Target: BrnT family toxin, from Oligoflexus

Target sequence: MQFSWDDSKNKANQEKHGLSFEDVIPVFSDEWSIVRPDPDHTEERWVILGTARYLVVVVAVYSYRDDIIRIISARKATAKERRSYEEK
Starting binder sequence: MVELEKIKDPNERNIAILKILLEIAEETEGKDSLTYKALMRQLEIAKKNGKEAVRATRRFNLNAVKYFMTEYPGVEPDLLAYIEAILKQ

Predicted complex (target, then binder):
């Protein structure tokens, strides 16, 4: 499984959320992650809620094609989203 | 080694495990780290919600054990393996 992203979006994400896309990678190995489709895009995009590096629960938007996961954006989960993940 | 099997209440056992994981996080990353803060948050949830937090805290603890075994393979490996076995039974 390989990962890619736009470097400028990664930098913007770090500035805005304190979260790099590298930190998000463990979410994709989280067996308790919650995945749903992200509507309103012509490209298939997905939203994943799971545990990232440093045990931080995050929400990430990604696309998946040809065994490559492209991370588009990520942020820390809200308290409500963490509760949803924890109750699963 | 800590005798986690003697703690019969699942929530109290999870809390004991969280306290051990907090010590490991302090040693590896420090009390100001995101990891330590995440463990403290889960400890507060387990204390506040009691038996309703048992499943979530067990899952959190399993994720934390996996994290430390991956990121710090030389740090307390026998203790972490023991905790993992307790959590999976």
């Amino acid at each position: 499984m390989q990962f890619s992203w736009d470097d400028s979006k990664n930098k913007a994400n770090q500035e805005k959320h304190g979260l790099s896309f590298e930190d998000v990678i463990p979410v994709f190995s989280d067996e308790w992650s919650i995945v749903r489709p992200d509507p309103d895009h012509t490209e298939e995009r997905w939203v994943i809620l799971g545990t990232a590096r440093y045990l931080v629960v995050v929400v990430a938007v990604y696309s998946y094609r040809d065994d490559i996961i492209r991370i588009i954006s990520a942020r820390k989960a809200t308290a409500k989203e963490r509760r949803s993940y924890e109750e699963k | 080694m800590v005798e986690l099997e003697k703690i019969k209440d699942p929530n109290e056992r999870n809390i004991a495990i969280l306290k051990i994981l907090l010590e490991i996080a302090e040693e590896t990353e420090g009390k100001d780290s995101l990891t330590y803060k995440a463990l403290m948050r889960q400890l507060e949830i387990a204390k506040k919600n009691g038996k309703e937090a048992v499943r979530a805290t067990r899952r959190f603890n399993l994720n934390a054990v996996k994290y430390f075994m991956t990121e710090y393979p030389g740090v307390e490996p026998d203790l972490l393996a023991y905790i993992e076995a307790i959590l999976k039974q």

Every structure and every effect on binding described here is a computed prediction; nothing in this document was measured in a laboratory.

## I20V on helix 1

Problem: If the binder carried I20V, would its binding to the target get stronger?

Solution: No, binding is predicted to stay about the same. I20 sits on the binder's helix 1 and has no steady contact with the target, and V20 has none either. The change trims one greasy side chain to a slightly smaller one away from the interface, which probably explains why so little happens. The baseline stays as it was.

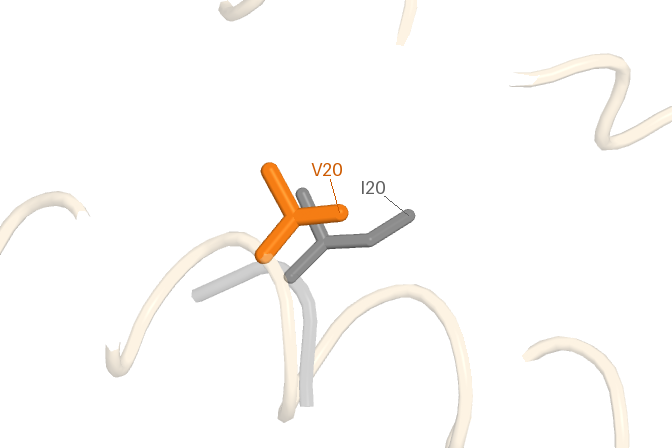
Close-up of I20V, with the old side chain in gray, the new one in orange and target residues in blue; no target residue is close enough to be drawn. The close-ups each come from a single predicted structure, whose polar contacts are dashed; the discussion ignores those that don't recur across predictions.

## L62Q and A64V on helix 3

Problem: Do L62Q and A64V, made together, make the binder–target association less stable?

Solution: Yes, the association is predicted to become far less stable. In the baseline, the binder's L62 rests against the target's W32, and A64 sits against the target's L55. With both changes the model no longer settles on a reliable placement, so no new contacts can be read. Polar Q62 is probably a poorer partner for the W32 ring than leucine, but V64 arrives at the same time and the blame can't be divided. The baseline is kept.

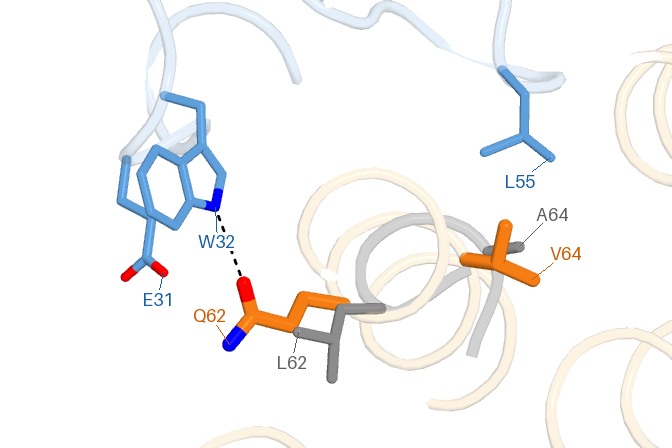
Close-up of L62Q and A64V, with the target's E31, W32 and L55.

## R59D on helix 3

Problem: Would you expect R59D to help this binder engage the target?

Solution: No, it is predicted to hinder engagement severely. The binder's R59 lies along the target's W32 and its side chain hydrogen-bonds to the backbone of K88. For D59 the model gives no placement to trust. Aspartate is short and negative where arginine is long and positive, so it probably can't do both jobs. The baseline doesn't change.

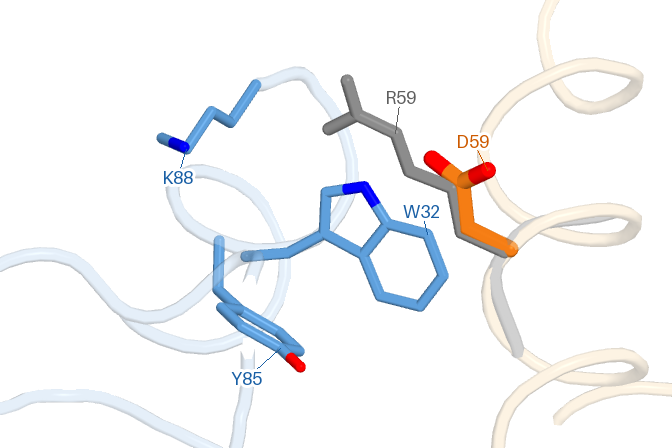
Close-up of R59D, the variant laid onto the earlier design's pose, with the target's W32, Y85 and K88.

## R41H and N63Y on helices 2 and 3

Problem: Is binding impaired by R41H together with N63Y?

Solution: Yes, badly impaired, according to the prediction. In the baseline, the binder's R41 forms a salt bridge with the target's E86 while lying against R82, a like charge. N63 touches W32 and hydrogen-bonds to T51 and Y85. The changed design has no dependable pose. Tyrosine is much bulkier than asparagine and may not fit among those partners, yet R41H could equally be responsible. This design is set aside.

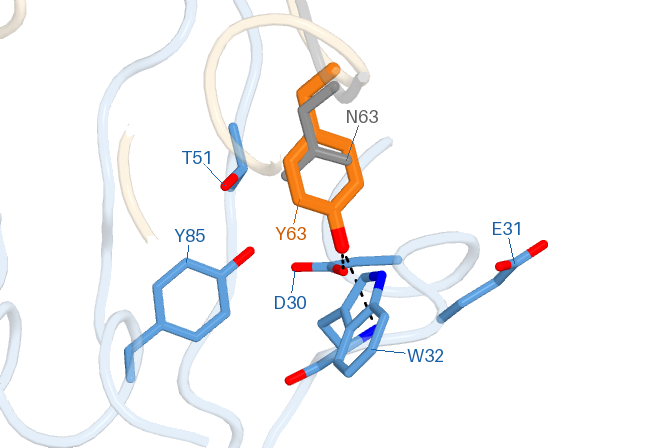
Close-up of N63Y, with the target's D30, E31, W32, T51 and Y85.

## R41Y and R55A on helices 2 and 3

Problem: I'd welcome your opinion on whether R41Y plus R55A pushes the affinity of the binder up or down.

Solution: Down, by a clear margin, in the prediction. Y41 still lies against the target's R82, but the salt bridge from R41 to E86 is gone. A55 loses the hydrogen bond that the R55 side chain made to the backbone of K88. The binder's R59 picks up a hydrogen bond to the backbone of E86, which evidently doesn't compensate. Two positive charges leave an acidic stretch of the target, a likely cost, though the changes aren't separated here. The baseline stands.

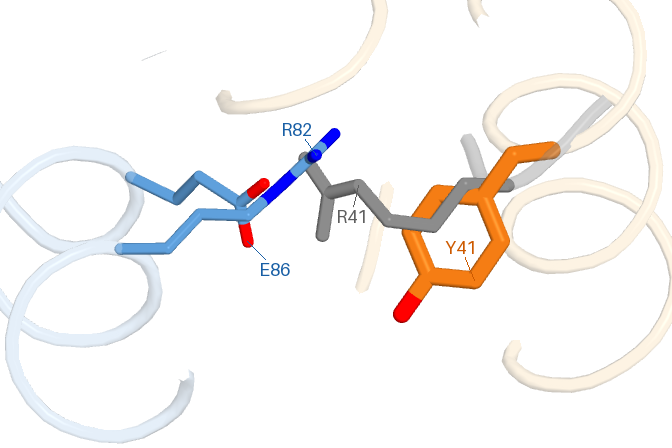
Close-up of R41Y, with the target's R82 and E86.

## R59I and Y67V on helix 3

Problem: Will R59I and Y67V, taken together, let the binder engage the target more strongly?

Solution: No, far less strongly, by prediction. R59 brings its contact with the target's W32 and its hydrogen bond to the backbone of K88; Y67 covers R53, Y54 and L55. The changed design gives no pose worth reading. Isoleucine can't make the side-chain hydrogen bond of arginine, and valine is much smaller than tyrosine, so both ends of the helix probably suffer, in unknown shares. The baseline remains.

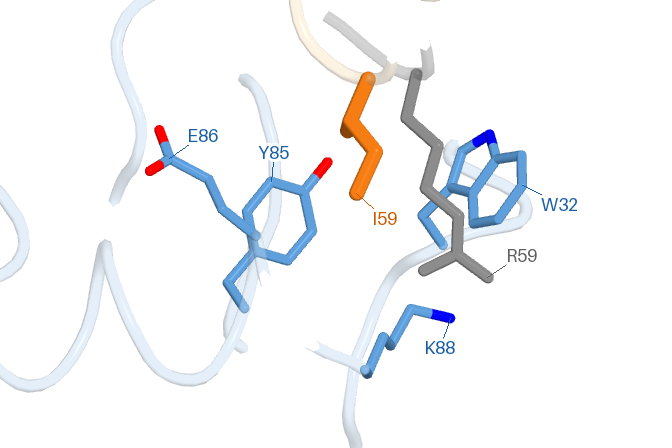
Close-up of R59I, with the target's W32, Y85, E86 and K88.

## Q42R on helix 2

Problem: If the binder carried Q42R, would its binding to the target get stronger?

Solution: Yes, it is predicted to get much stronger. Q42 only grazes the target's E86, whereas R42 forms a salt bridge with it. The binder's A56 gives up its own contact with E86. The likely reason is charge: a positive side chain suits a glutamate better than a neutral one does. Q42R is carried forward, and the design holding it is the new baseline.

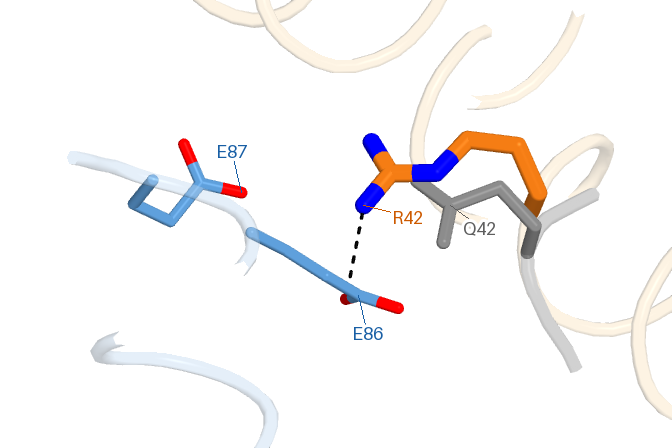
Close-up of Q42R, with the target's E86 and E87.

## A64L on helix 3

Problem: Does A64L make the binder–target association less stable?

Solution: Yes, it is predicted to become far less stable. The binder's A64 is a small side chain nestled against the target's L55. With L64 the model finds no pose it can stand behind. Leucine is just as greasy as alanine but considerably larger, so crowding is the likely problem. The baseline, with R42, is kept.

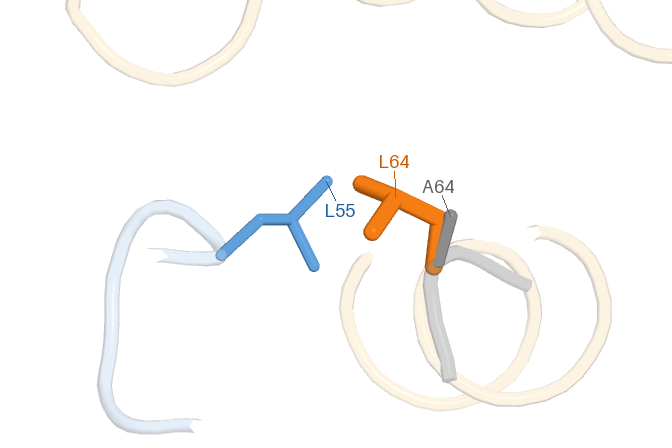
Close-up of A64L, the variant laid onto the earlier design's pose, with the target's L55.

## R41M and F60H on helices 2 and 3

Problem: Would you expect R41M and F60H together to help this binder engage the target?

Solution: No, the pair is predicted to hinder engagement severely. M41 has only a faint contact with the target's R82 and loses the salt bridge to E86. H60 has only a faint contact with L55, where F60 sat firmly. R42 gains contact with E86, while Y67 lets go of R53. Losing a charge and a greasy ring probably both cost something, but this design can't say which costs more. The baseline is unchanged.

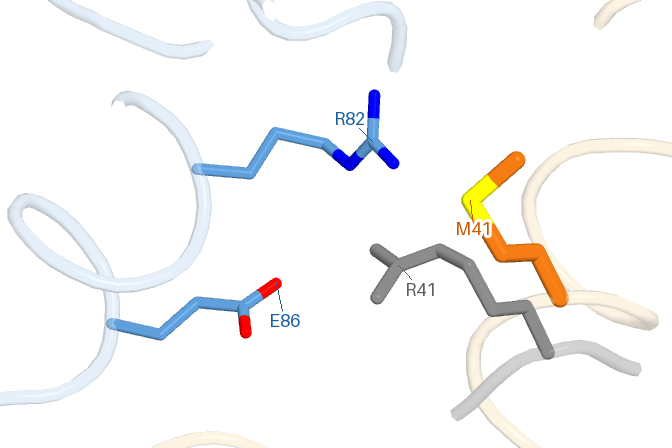
Close-up of R41M, with the target's R82 and E86.

## K19E and E71D on helices 1 and 3

Problem: Is binding impaired by K19E together with E71D?

Solution: Not at all; it is predicted to be enhanced, by a clear step. Position 19 has no steady contact with the target before or after. At position 71, the shorter D71 keeps the salt bridge that E71 made with the target's R53, as both are acidic. The binder's N63 also gains contact with T51. These contacts don't show which change brings the gain. Both are carried forward, so the baseline now holds E19, R42 and D71.

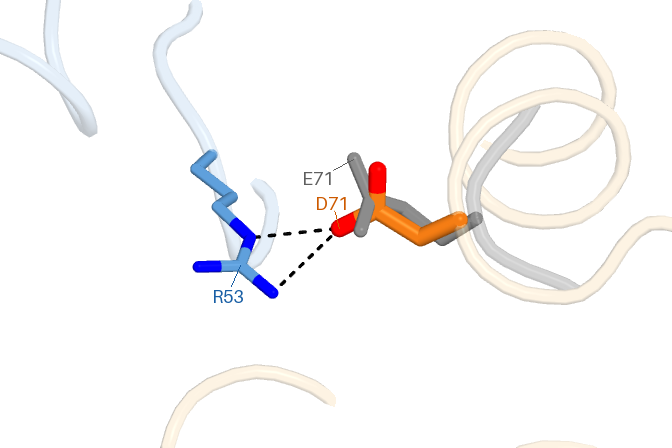
Close-up of E71D, with the target's R53.

## E29F on helix 1

Problem: I'd welcome your opinion on whether E29F pushes the affinity of the binder up or down.

Solution: Down, and by a long way, in the prediction. E29 touches the target's Y54 only lightly, and F29 has no steady contact at all. Nearby, the binder's T35 loses Y54 and Y67 loses R53. The small contact at position 29 hardly accounts for so large a drop; the bulky ring may be disturbing its neighbors. The baseline stays.

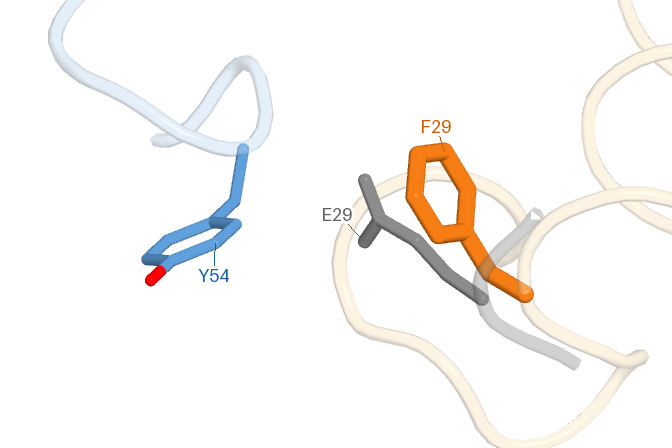
Close-up of E29F, with the target's Y54.

## A56E on helix 3

Problem: Will A56E let the binder engage the target more strongly?

Solution: No, far less strongly, by prediction. E56 does gain a salt bridge with the target's R83, but it also sits close to E86 and E87, which carry its own negative charge. Elsewhere E29 settles against Y54, while T35 loses Y54 and N63 loses T51. Repulsion between acids probably outweighs the new salt bridge. This change is dropped.

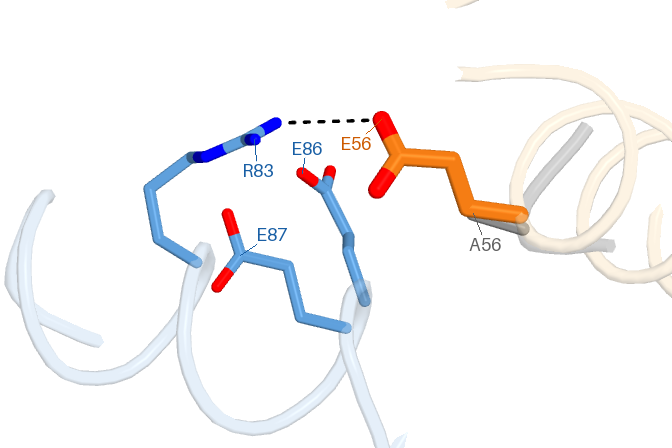
Close-up of A56E, with the target's R83, E86 and E87.

## T35H on helix 2

Problem: If the binder carried T35H, would its binding to the target get stronger?

Solution: No, it is predicted to weaken greatly instead. The binder's T35 fits against the target's Y54 and L55. H35 leaves the model without a pose to rely on, so its contacts are unknown. Histidine's ring is larger than threonine's side chain, and there may be no room for it. The baseline carries on as before.

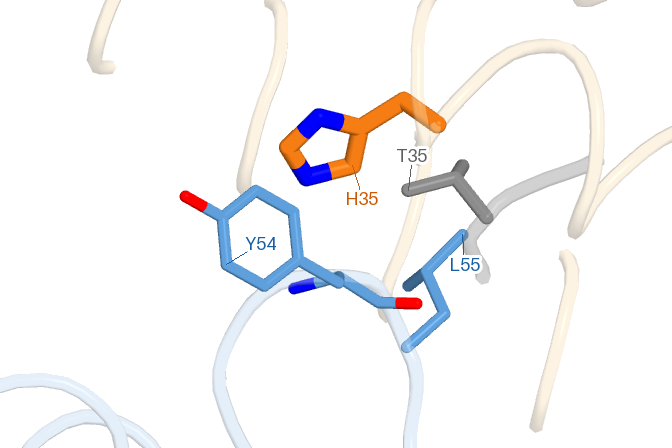
Close-up of T35H, with the target's Y54 and L55.

## R41Y on helix 2

Problem: Does R41Y, now alone and on the current baseline, make the binder–target association less stable?

Solution: Yes, far less stable, as predicted. In this baseline R41 lies against the target's R82, and R42 holds the salt bridge to E86. Y41 merely brushes R82. The binder's L34 loses V56, T35 loses Y54, and R55 loses its hydrogen bond to the backbone of E87. Tyrosine lacks arginine's positive charge, which may matter beside the target's glutamates. The baseline is retained.

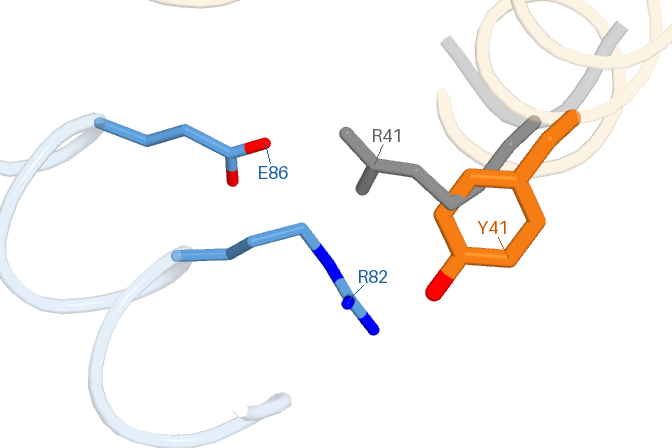
Close-up of R41Y, with the target's R82 and E86.

## A38V on helix 2

Problem: Would you expect A38V to help this binder engage the target?

Solution: No, it is predicted to hinder engagement severely. V38 still touches the target's L55, as A38 did. However, T35 loses both Y54 and L55, and R55 loses its hydrogen bond to the backbone of E87; A56 gains contact with E86. Valine's extra size probably pushes neighboring contacts out of place. The baseline holds.

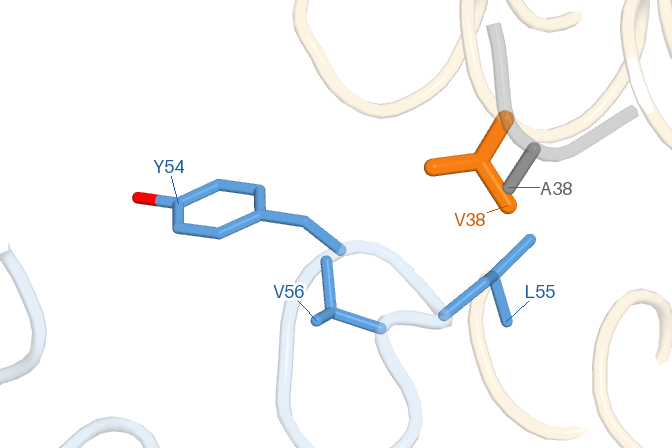
Close-up of A38V, with the target's Y54, L55 and V56.

## R41Q on helix 2

Problem: Is binding impaired by R41Q?

Solution: Yes, severely impaired, in the prediction. Q41 has just a slight contact with the target's R82. L34 loses V56 and T35 loses Y54, although R59 gains a hydrogen bond to the backbone of Y85. Glutamine is polar but uncharged, so the missing positive charge is again a plausible cause. The change isn't carried forward.

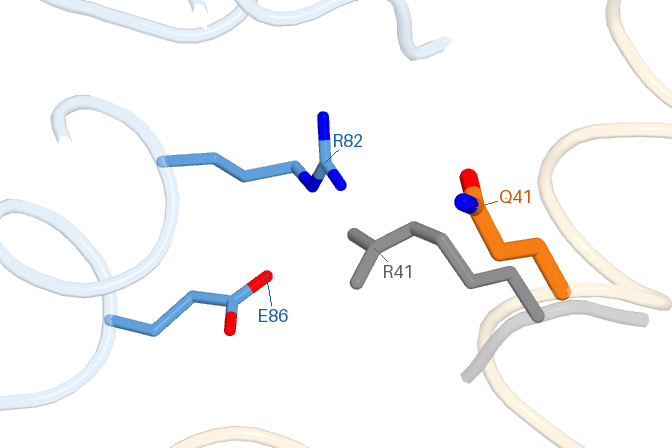
Close-up of R41Q, with the target's R82 and E86.

## The best design and its lessons

The best design overall is the baseline carrying K19E, Q42R and E71D, predicted to bind far better than the starting binder.

Final binder sequence: MVELEKIKDPNERNIAILEILLEIAEETEGKDSLTYKALMRRLEIAKKNGKEAVRATRRFNLNAVKYFMTDYPGVEPDLLAYIEAILKQ

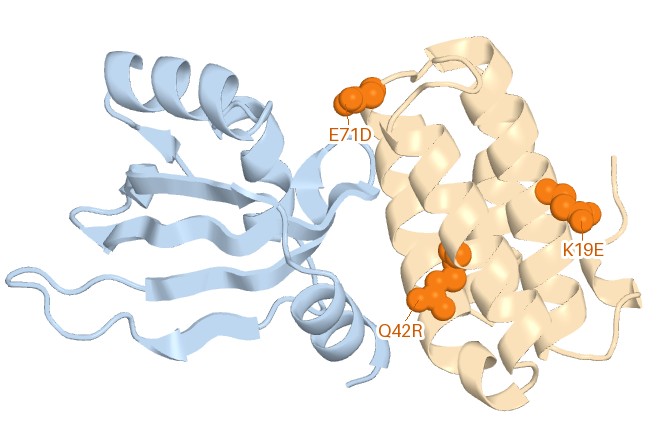
The whole final complex, with the target pale blue, the binder pale orange and the side chains that differ from the start shown as orange spheres.

The predictions favor positive charge facing the target's E86 and E87. R42 gives the clearest single gain. R41 also seems worth keeping: tyrosine and glutamine each cost a great deal alone, and histidine and methionine appear only in losing pairs. An acid at position 56 is best avoided.

Against the target's L55 and Y54, the predictions favor small side chains at positions 35, 38 and 64, where a larger one alone costs heavily each time. F60 and Y67 supply the larger rings, though their replacements were tried only in pairs.

Around W32, a long, positive R59 looks important. L62 and N63 also touch W32, but evidence for keeping them comes only from paired changes. Near R53, an acid at position 71 keeps the salt bridge, whether glutamate or aspartate. On helix 1, I20V makes little difference, while a bulky ring at position 29 is predicted to be costly.